Minibinder substitutions against a putative thioesterase

The target is a putative thioesterase from Pseudomonadota.

Target sequence: MMTKAEAAPRDAAPKGEREAPALRSSFPHFLPITTRWSDMDVYGHVNNVVYYAYFDTVVAEYLMRTDGVNPHESAAIGLVVETRCSYFQSLTFPETVEAGLRVVKLGNTSVRYEIGIFRQGEDTASAQGYFVHVYVDRDTRRPVPLPEHLKRALAPLVV

Starting binder sequence: SDDYDAGDKEPAEVDFDPETDQASITLRGLPEALMRDFLRRAGKARSMAELVAIAREFLTRDPDFFEIVRALRRQ

In silico complex, binder last:
């Protein structure tokens, strides 16, 4: 009789290990982004700060396209309170990359987005990271519940 | 579902492997102005090592900085 000893329980996630690039197949939404000459550093690679702009762009594009929020007209605004960016391979000009977007947590006042930046034709991310947004009242800056239209727009991205 | 809580985690974590030139930078509980300041300075970095050095400066910048970040984690 075969036992499950080889499949013995393991920790939910390894700790202290180097982060692995995410798989393209793990993202439900993608935005193509063309690299720009003006974003290159003196070594011919996309400047590190531009990756944060890619993250911001795919989140904003999705929400505006799906009417999740309009940052110019909403009483509740999302503030970035936590971010991470992990760099695995440089990007160059000219090329098109694909920004994959998923949601890994919908809280009462917060959203955790995960983003992967993929070179075309590659199944693992060249860079990846996350934003945590806390939604606040525009005037008081106190946390407020996520708007219902935001939660509806984000539901297809929840993994 | 639970709300955002940074917990007891450090306000900044930096991981850099100079042999592979791979890096990860995590920033937690920063006020919007400090986040913008980090991003502006990071845009001047010309290498992963420089980017890591900038992030590490935020770890040592001001003792009251930790108190501001810890207060935000209760929201």
């Amino acid at each position: 009789m075969m036992t499950k000893a080889e499949a013995a329980p393991r920790d939910a996630a390894p700790k202290g290990e180097r982060e692995a690039p995410a798989l393209r197949s793990s993202f439900p939404h993608f935005l193509p982004i063309t690299t720009r000459w003006s974003d290159m550093d003196v070594y011919g690679h996309v400047n590190n700060v531009v990756y944060y702009a890619y993250f911001d762009t795919v989140v904003a594009e999705y929400l505006m396209r799906t009417d999740g929020v309009n940052p110019h007209e909403s009483a509740a605004i999302g503030l970035v309170v936590e971010t991470r960016c992990s760099y695995f391979q440089s990007l160059t000009f000219p090329e098109t990359v694909e920004a994959g977007l998923r949601v890994v947590k919908l809280g009462n006042t917060s959203v955790r987005y995960e983003i992967g930046i993929f070179r075309q034709g590659e199944d693992t991310a060249s860079a990846q990271g996350y934003f945590v947004h806390v939604y606040v009242d525009r005037d008081t800056r106190r946390p407020v519940p996520l708007p219902e239209h935001l939660k509806r727009a984000l539901a297809p991205l929840v993994v | 579902s639970d709300d955002y809580d940074a917990g007891d985690k450090e306000p900044a974590e930096v991981d850099f492997d100079p042999e592979t030139d791979q890096a990860s930078i995590t920033l937690r509980g920063l006020p919007e102005a400090l986040m913008r300041d980090f991003l502006r300075r990071a845009g001047k970095a010309r290498s992963m090592a420089e980017l890591v050095a900038i992030a590490r400066e935020f770890l040592t910048r001001d003792p009251d900085f930790f108190e501001i970040v810890r207060a935000l984690r209760r929201q």

All structures and binding effects here are computational predictions, not experimental measurements.

Design 1. Here is the prediction for Leu39 to Ile, in the binder's first helix: binding is about flat. Both side chains rest against target Val49 and Tyr52, suggesting that this hydrophobic patch accepts either shape. The starting sequence remains the reference, the best design so far.

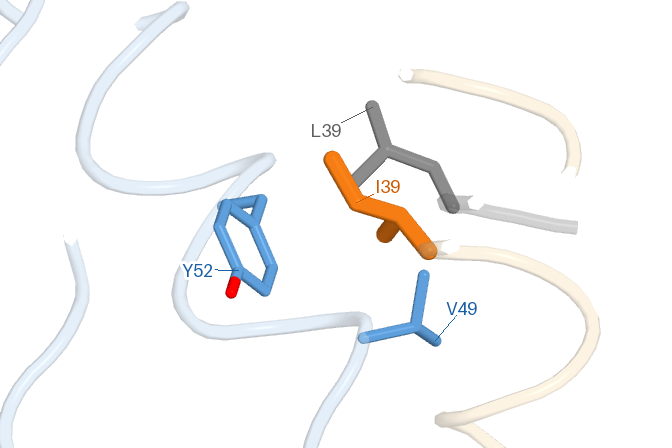
Binder Leu39 (gray) to Ile (orange), with target Val49 and Tyr52 in blue. Each close-up shows one of several predicted models, with close polar atoms joined by dashes; only those that persist from model to model count as bonds in the text.

Design 2. For the Phe16 to Tyr variant, in the binder's first strand, the interface is predicted to bind far better. Neither ring holds a steady target contact, but binder Asp3 gains packing against target Asn108 and hydrogen bonds to target Ser110. The added hydroxyl presumably acts indirectly. Tyr16 is carried forward in the new reference.

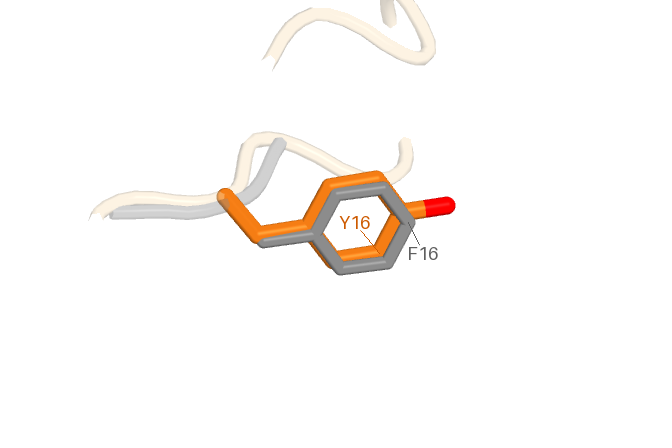
Binder Phe16 to Tyr, with no target residue close enough to show.

Design 3. In our computational screen, Gln22 to Thr, in the binder's second strand, is predicted to weaken binding greatly. Gln22 lies against target Phe88 and hydrogen-bonds to its backbone, whereas Thr only grazes target Tyr87 and Phe88. The shorter side chain probably cannot reach that backbone, which appears costly in this setting. The reference stands.

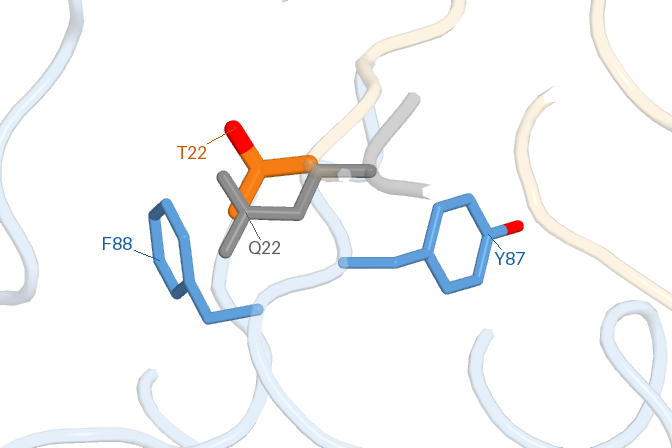
Binder Gln22 to Thr, beside target Tyr87 and Phe88.

Design 4. The expected effect of Asp37 to Glu, in the binder's first helix, is weaker binding. Neither acid steadily touches the target. Binder Thr26 loses its packing against target Glu82, but the contacts do not show how a longer side chain causes this. Asp37 stays.

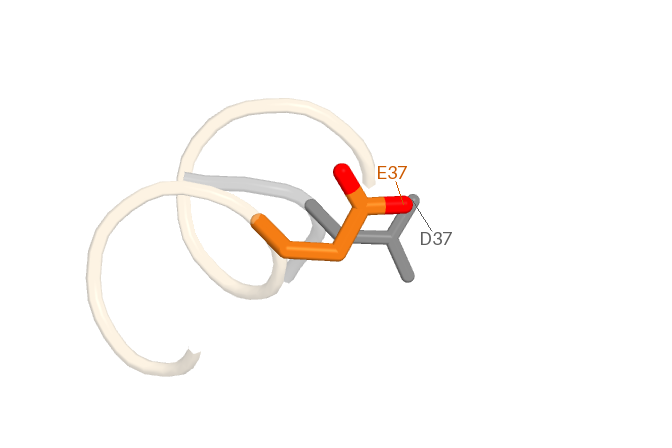
Binder Asp37 to Glu, with no target residue nearby.

Design 5. Here is the prediction for Asp64 to Glu, in the binder's third helix: binding is down. Neither residue engages the target. Elsewhere, binder Tyr4 loses its backbone hydrogen bond to target Ser110, while binder Thr26 and Phe38 stop packing against target Glu82 and Tyr52, respectively. The effect seems indirect, and Asp64 stays.

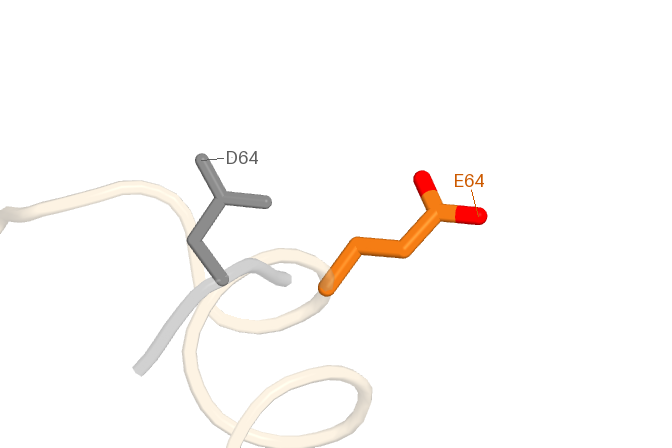
Binder Asp64 to Glu, with the old binder laid onto the new pose and no target residue nearby.

Design 6. For the variant combining binder Asp15 to Gln, Tyr16 to Trp, Ser24 to Trp and Leu39 to Ile, the modelled interface binds far worse. In the first strand, Gln15 gives up the salt bridge to target Arg18, and position 16 still has no steady contact. In the second, Trp24 trades serine's hydrogen bonds to target Glu19, Arg84 and Ser86 for packing against target Arg18, Arg84 and Ser86. Ile39 keeps target Tyr52 but loses Val49. Lost polar pairing is a plausible cause, though no single substitution can be blamed. None is kept.

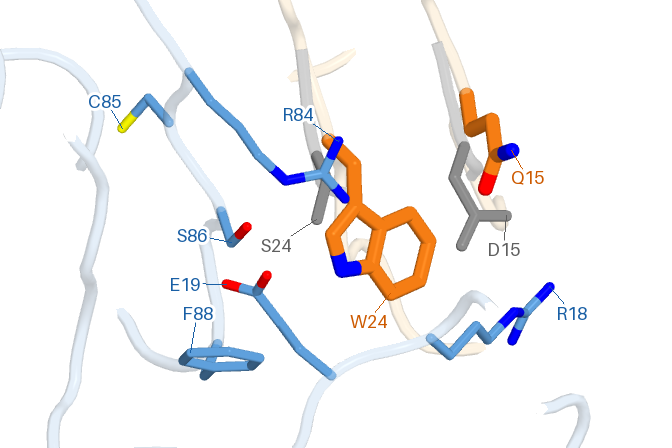
Binder Ser24 to Trp and Asp15 to Gln, near target Arg18, Glu19, Arg84 and Ser86.

Design 7. In our screen, binder Leu39 to Glu is predicted to weaken binding. Glu still meets target Val49 but loses target Tyr52. Since Ile alone is tolerated here, the likely problem is a charged group on a hydrophobic patch. Leu39 stays.

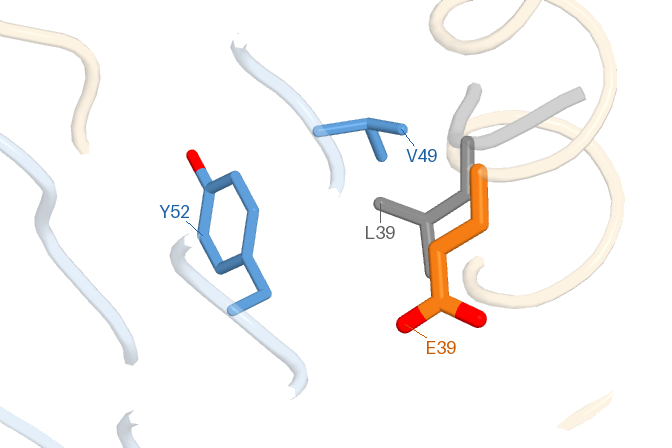
Binder Leu39 to Glu, with target Val49 and Tyr52.

Design 8. The expected effect of Arg40 to Ala, in the binder's first helix, is much weaker binding. Neither residue has a lasting target contact. Binder Met35 gains packing against target Thr83, and binder Tyr4 loses its backbone hydrogen bond to target Ser110. These changes do not explain so large a drop. Arg40 stays.

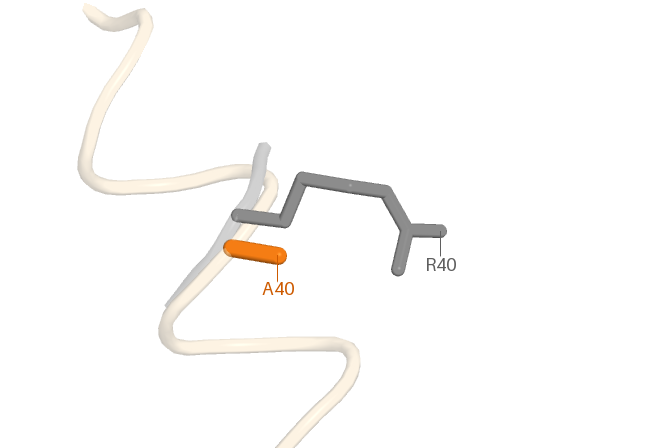
Binder Arg40 to Ala, with no target residue in range.

Design 9. Here is the prediction for Gln75 to Asp, at the binder's C-terminus: binding is down. Gln leans on target Pro143, while the shorter, charged Asp finds no steady partner. Binder Tyr4 and Thr26 also lose contacts with target Ser110 and Glu82, respectively, so the cost may not be purely local. Gln75 stays.

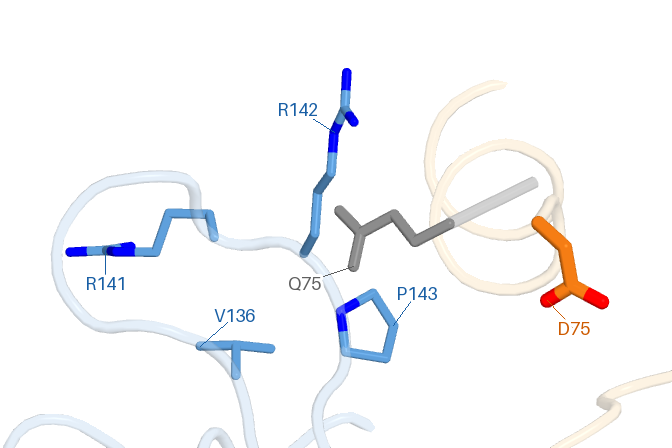
Binder Gln75 to Asp, near target Val136, Arg141, Arg142 and Pro143.

Design 10. For the variant combining binder Asp2 to Ser, Ala23 to Pro, Phe38 to Tyr and Arg46 to Leu, predicted binding is far worse. Its placement is too uncertain to assign contacts. In the reference, loop residues Asp2 and Arg46 only brush the target, Phe38 rests on target Tyr52, and Ala23 pairs backbone to backbone with target Tyr87. Proline lacks an amide hydrogen and could disrupt that pairing, but its effect is not isolated. None is kept.

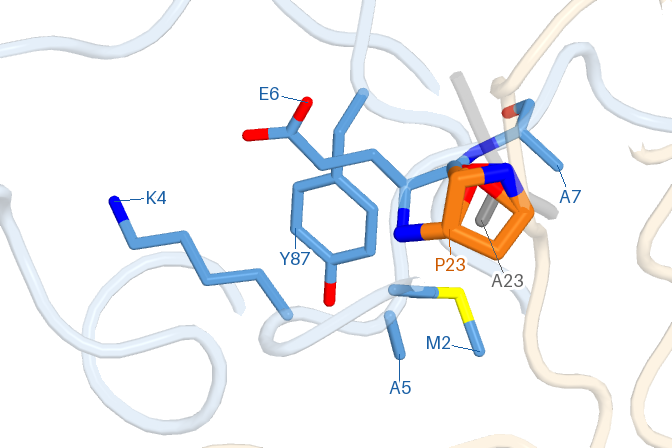
Binder Ala23 to Pro, with target Tyr87 and N-terminal target residues including Met2 and Lys4.

Design 11. In our screen, binder Tyr16 to Asp is predicted to weaken binding sharply. Tyr16 has no steady target contact to lose, yet the variant cannot be placed reliably. An aromatic ring here may support the binder's own fold in a way a small acid cannot. Tyr16 stays.

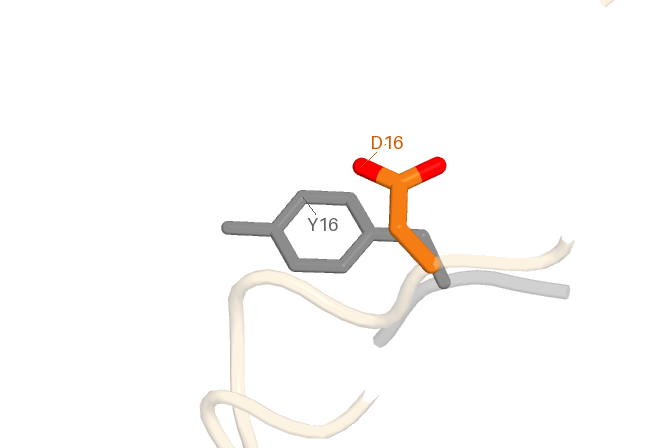
Binder Tyr16 to Asp, with no target residue close enough to show.

Design 12. The expected effect of Leu72 to Phe, in the binder's third helix, is weaker binding. Unlike Leu, Phe reaches target Val81, Val134 and Pro143. However, binder Asp3 loses target Asn108, and binder Tyr4 loses its backbone hydrogen bond to target Ser110. Tyr4 already uses target Val81 and Val134, so the new ring may crowd it in this pose. Leu72 stays.

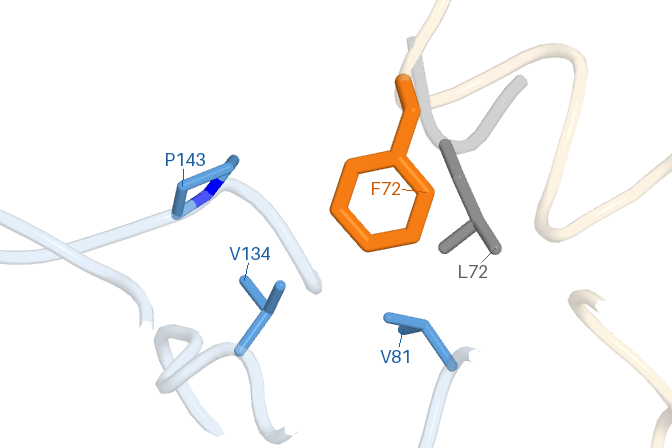
Binder Leu72 to Phe, with target Val81, Val134 and Pro143.

Design 13. Here is the prediction for binder Gln22 to Val: binding is far down. Val keeps the packing against target Phe88, but its side chain cannot hydrogen-bond. The pose shifts, and new contacts, including a salt bridge from binder Glu19 to target Arg18, come with losses at binder Tyr4, Ser24 and Thr26. As with Thr, a short branched residue seems a poor substitute in this reference. Gln22 stays.

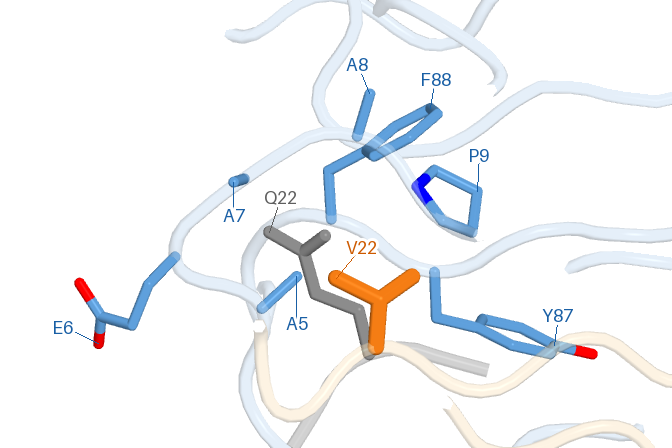
Binder Gln22 to Val, with target Tyr87, Phe88 and Ala5 through Pro9.

Design 14. For the Arg28 to Tyr variant, in the binder's second strand, the modelled interface binds far worse. Tyr still lies against target Glu82 but cannot form arginine's salt bridge, suggesting that the charge matters. Binder Asp3 also loses contacts with target Asn108 and Thr109, while binder Met35 gains target Thr83. Arg28 stays.

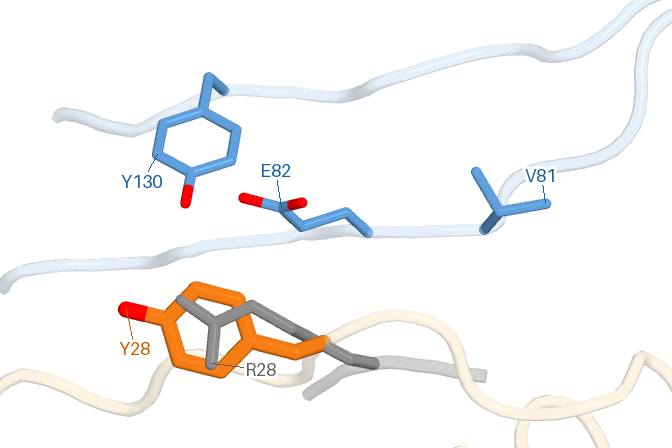
Binder Arg28 to Tyr, near target Val81, Glu82 and Tyr130.

Design 15. In our screen, combining binder Ala23 to Asn, Ile25 to Glu, Gly29 to Met and Gln75 to Glu is predicted to weaken binding greatly. No dependable pose emerges. In the reference, Ala23, Ile25 and Gly29 pair with the backbone of target Tyr87, Cys85 and Val81, respectively, and Gln75 touches target Pro143. The substitutions may jointly upset the strand pairing, but their effects cannot be separated. None is kept.

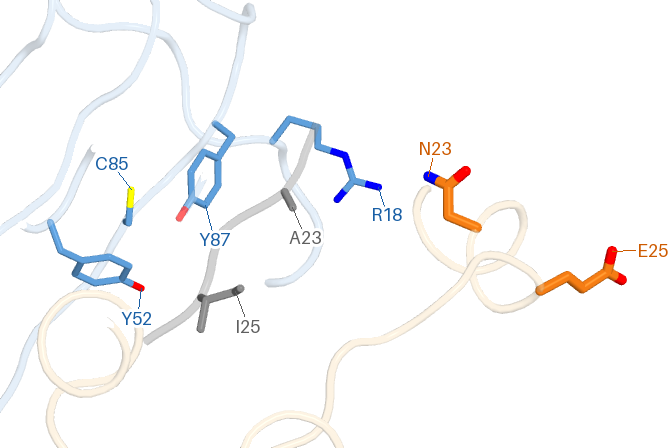
Binder Ala23 to Asn and Ile25 to Glu, laid onto the reference pose near target Arg18, Tyr52, Cys85 and Tyr87.

Design 16. The expected effect of binder Tyr4 to Leu, Leu27 to Gln, Gly29 to Ile and Met48 to Trp together is much weaker binding. Again the bound position is uncertain. In the reference, Tyr4 covers target Val81, Val132 and Val134 and hydrogen-bonds to target Glu82. Leu27 and Gly29 pair with the backbone of target Thr83 and Val81, and Met48, in the second helix, rests on target Tyr87. Losing the tyrosine or adding bulk could each contribute. None is kept.

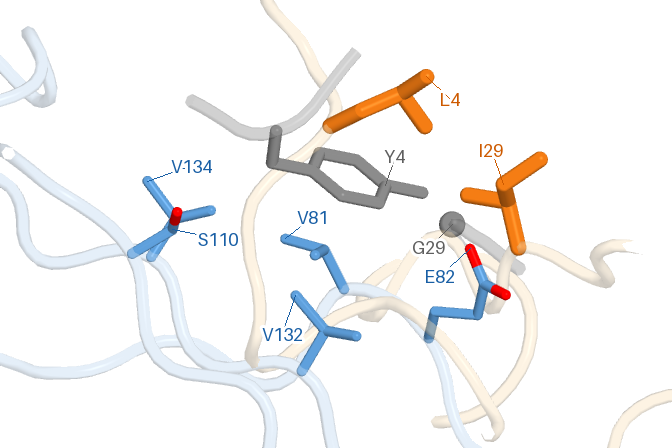
Binder Tyr4 to Leu and Gly29 to Ile, laid onto the reference pose near target Val81, Glu82, Ser110, Val132 and Val134.

Design 17. Here is the prediction for binder Tyr16 to Phe, Gln22 to Thr, Pro31 to Ser and Met35 to Tyr together: binding is far up. In the first helix, Met35 only skims target Thr83, whereas Tyr35 settles against target Tyr52 and Val80. Positions 16 and 31 have no steady contact before or after, and Thr22 keeps the packing against target Phe88 without the hydrogen bond. Binder Leu30 gains backbone pairing and packing with target Val81, and binder Glu32 reaches target Leu79, although binder Asp3 and Tyr4 lose their hydrogen bonds to target Ser110. Phe16 and Thr22 each fare far worse in single comparisons, so the gain plausibly involves the new ring, a loop freed of proline, or the combination. All four substitutions enter the new reference.

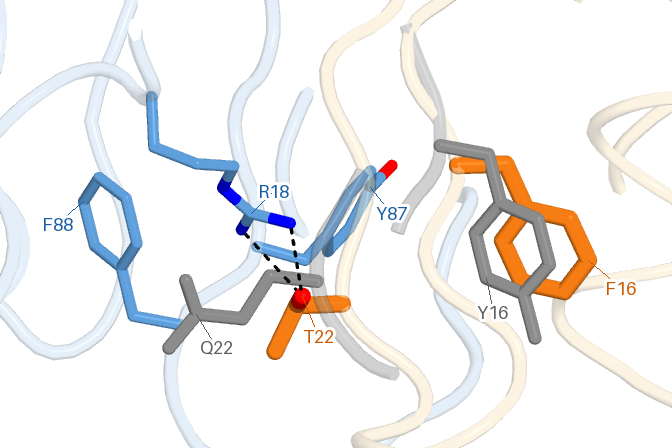
Binder Gln22 to Thr and Tyr16 to Phe, with target Arg18, Tyr87 and Phe88.

Design 18. For the variant combining binder Glu32 to Asp, Ala45 to Leu, Arg46 to Met and Leu72 to Phe, the modelled interface binds worse. In the first helix, the shorter Asp32 keeps target Leu79 but loses the salt bridge to target Arg141. Loop positions 45 and 46 previously make only glancing contact; now the Leu45 backbone hydrogen-bonds to target Asn47, and Met46 meets target Asp41 and Val42. Phe72 has no steady contact here. Binder Tyr35 and Leu51 come away from target Tyr52 and Asn48, respectively. The losses seem to outweigh the gains, with no single cause isolated. None is kept.

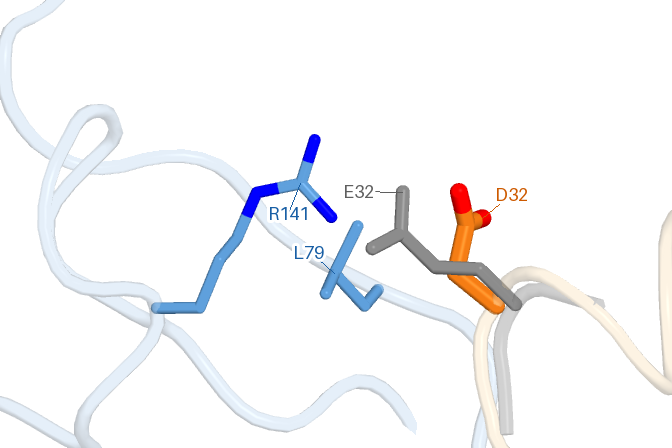
Binder Glu32 to Asp, with target Leu79 and Arg141.

Design 17 is the best overall, with a confidently modelled interface and far better predicted binding than the start. Position 16 is back to Phe, so the net substitutions are Gln22 to Thr, Pro31 to Ser and Met35 to Tyr.

Final binder sequence: SDDYDAGDKEPAEVDFDPETDTASITLRGLSEALYRDFLRRAGKARSMAELVAIAREFLTRDPDFFEIVRALRRQ

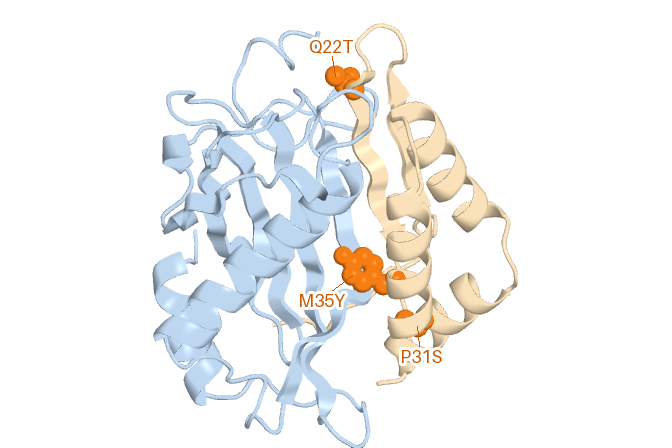
The final complex, with the target in pale blue, the binder in pale orange and side chains that differ from the start as orange spheres.

The predictions favor a binder whose backbone at positions 23, 25, 27, 29 and 30 pairs with the target strand from Val81 to Tyr87. Beside it, they favor hydrophobic cover: Leu or Ile at binder position 39 over target Val49 and Tyr52, aromatic rings at binder 35 and 38 against that same tyrosine, and binder Met48 and Leu51 against target Tyr87. Binder Tyr4 supplies a ring for the target's valine cluster and a hydrogen bond to target Glu82. The favored polar contacts include long, charged binder Arg28 and Glu32 opposite target Glu82 and Arg141, and small binder Asp3, Ser24 and Thr26 hydrogen-bonding to target Thr109, Ser86 and Arg84. Several of these preferences rest on modelled contacts rather than isolated substitutions.

On the binder, the predictions disfavor an acid at 16, 39 or 75, Phe at 72, and replacing Arg28 with Tyr or Arg40 with Ala. They also disfavor combinations that put proline, new charge or bulk along the paired segment, and a short branched residue introduced alone at 22. Positions with no target contact still need care, and a substitution predicted to hurt alone can belong to a favored combination.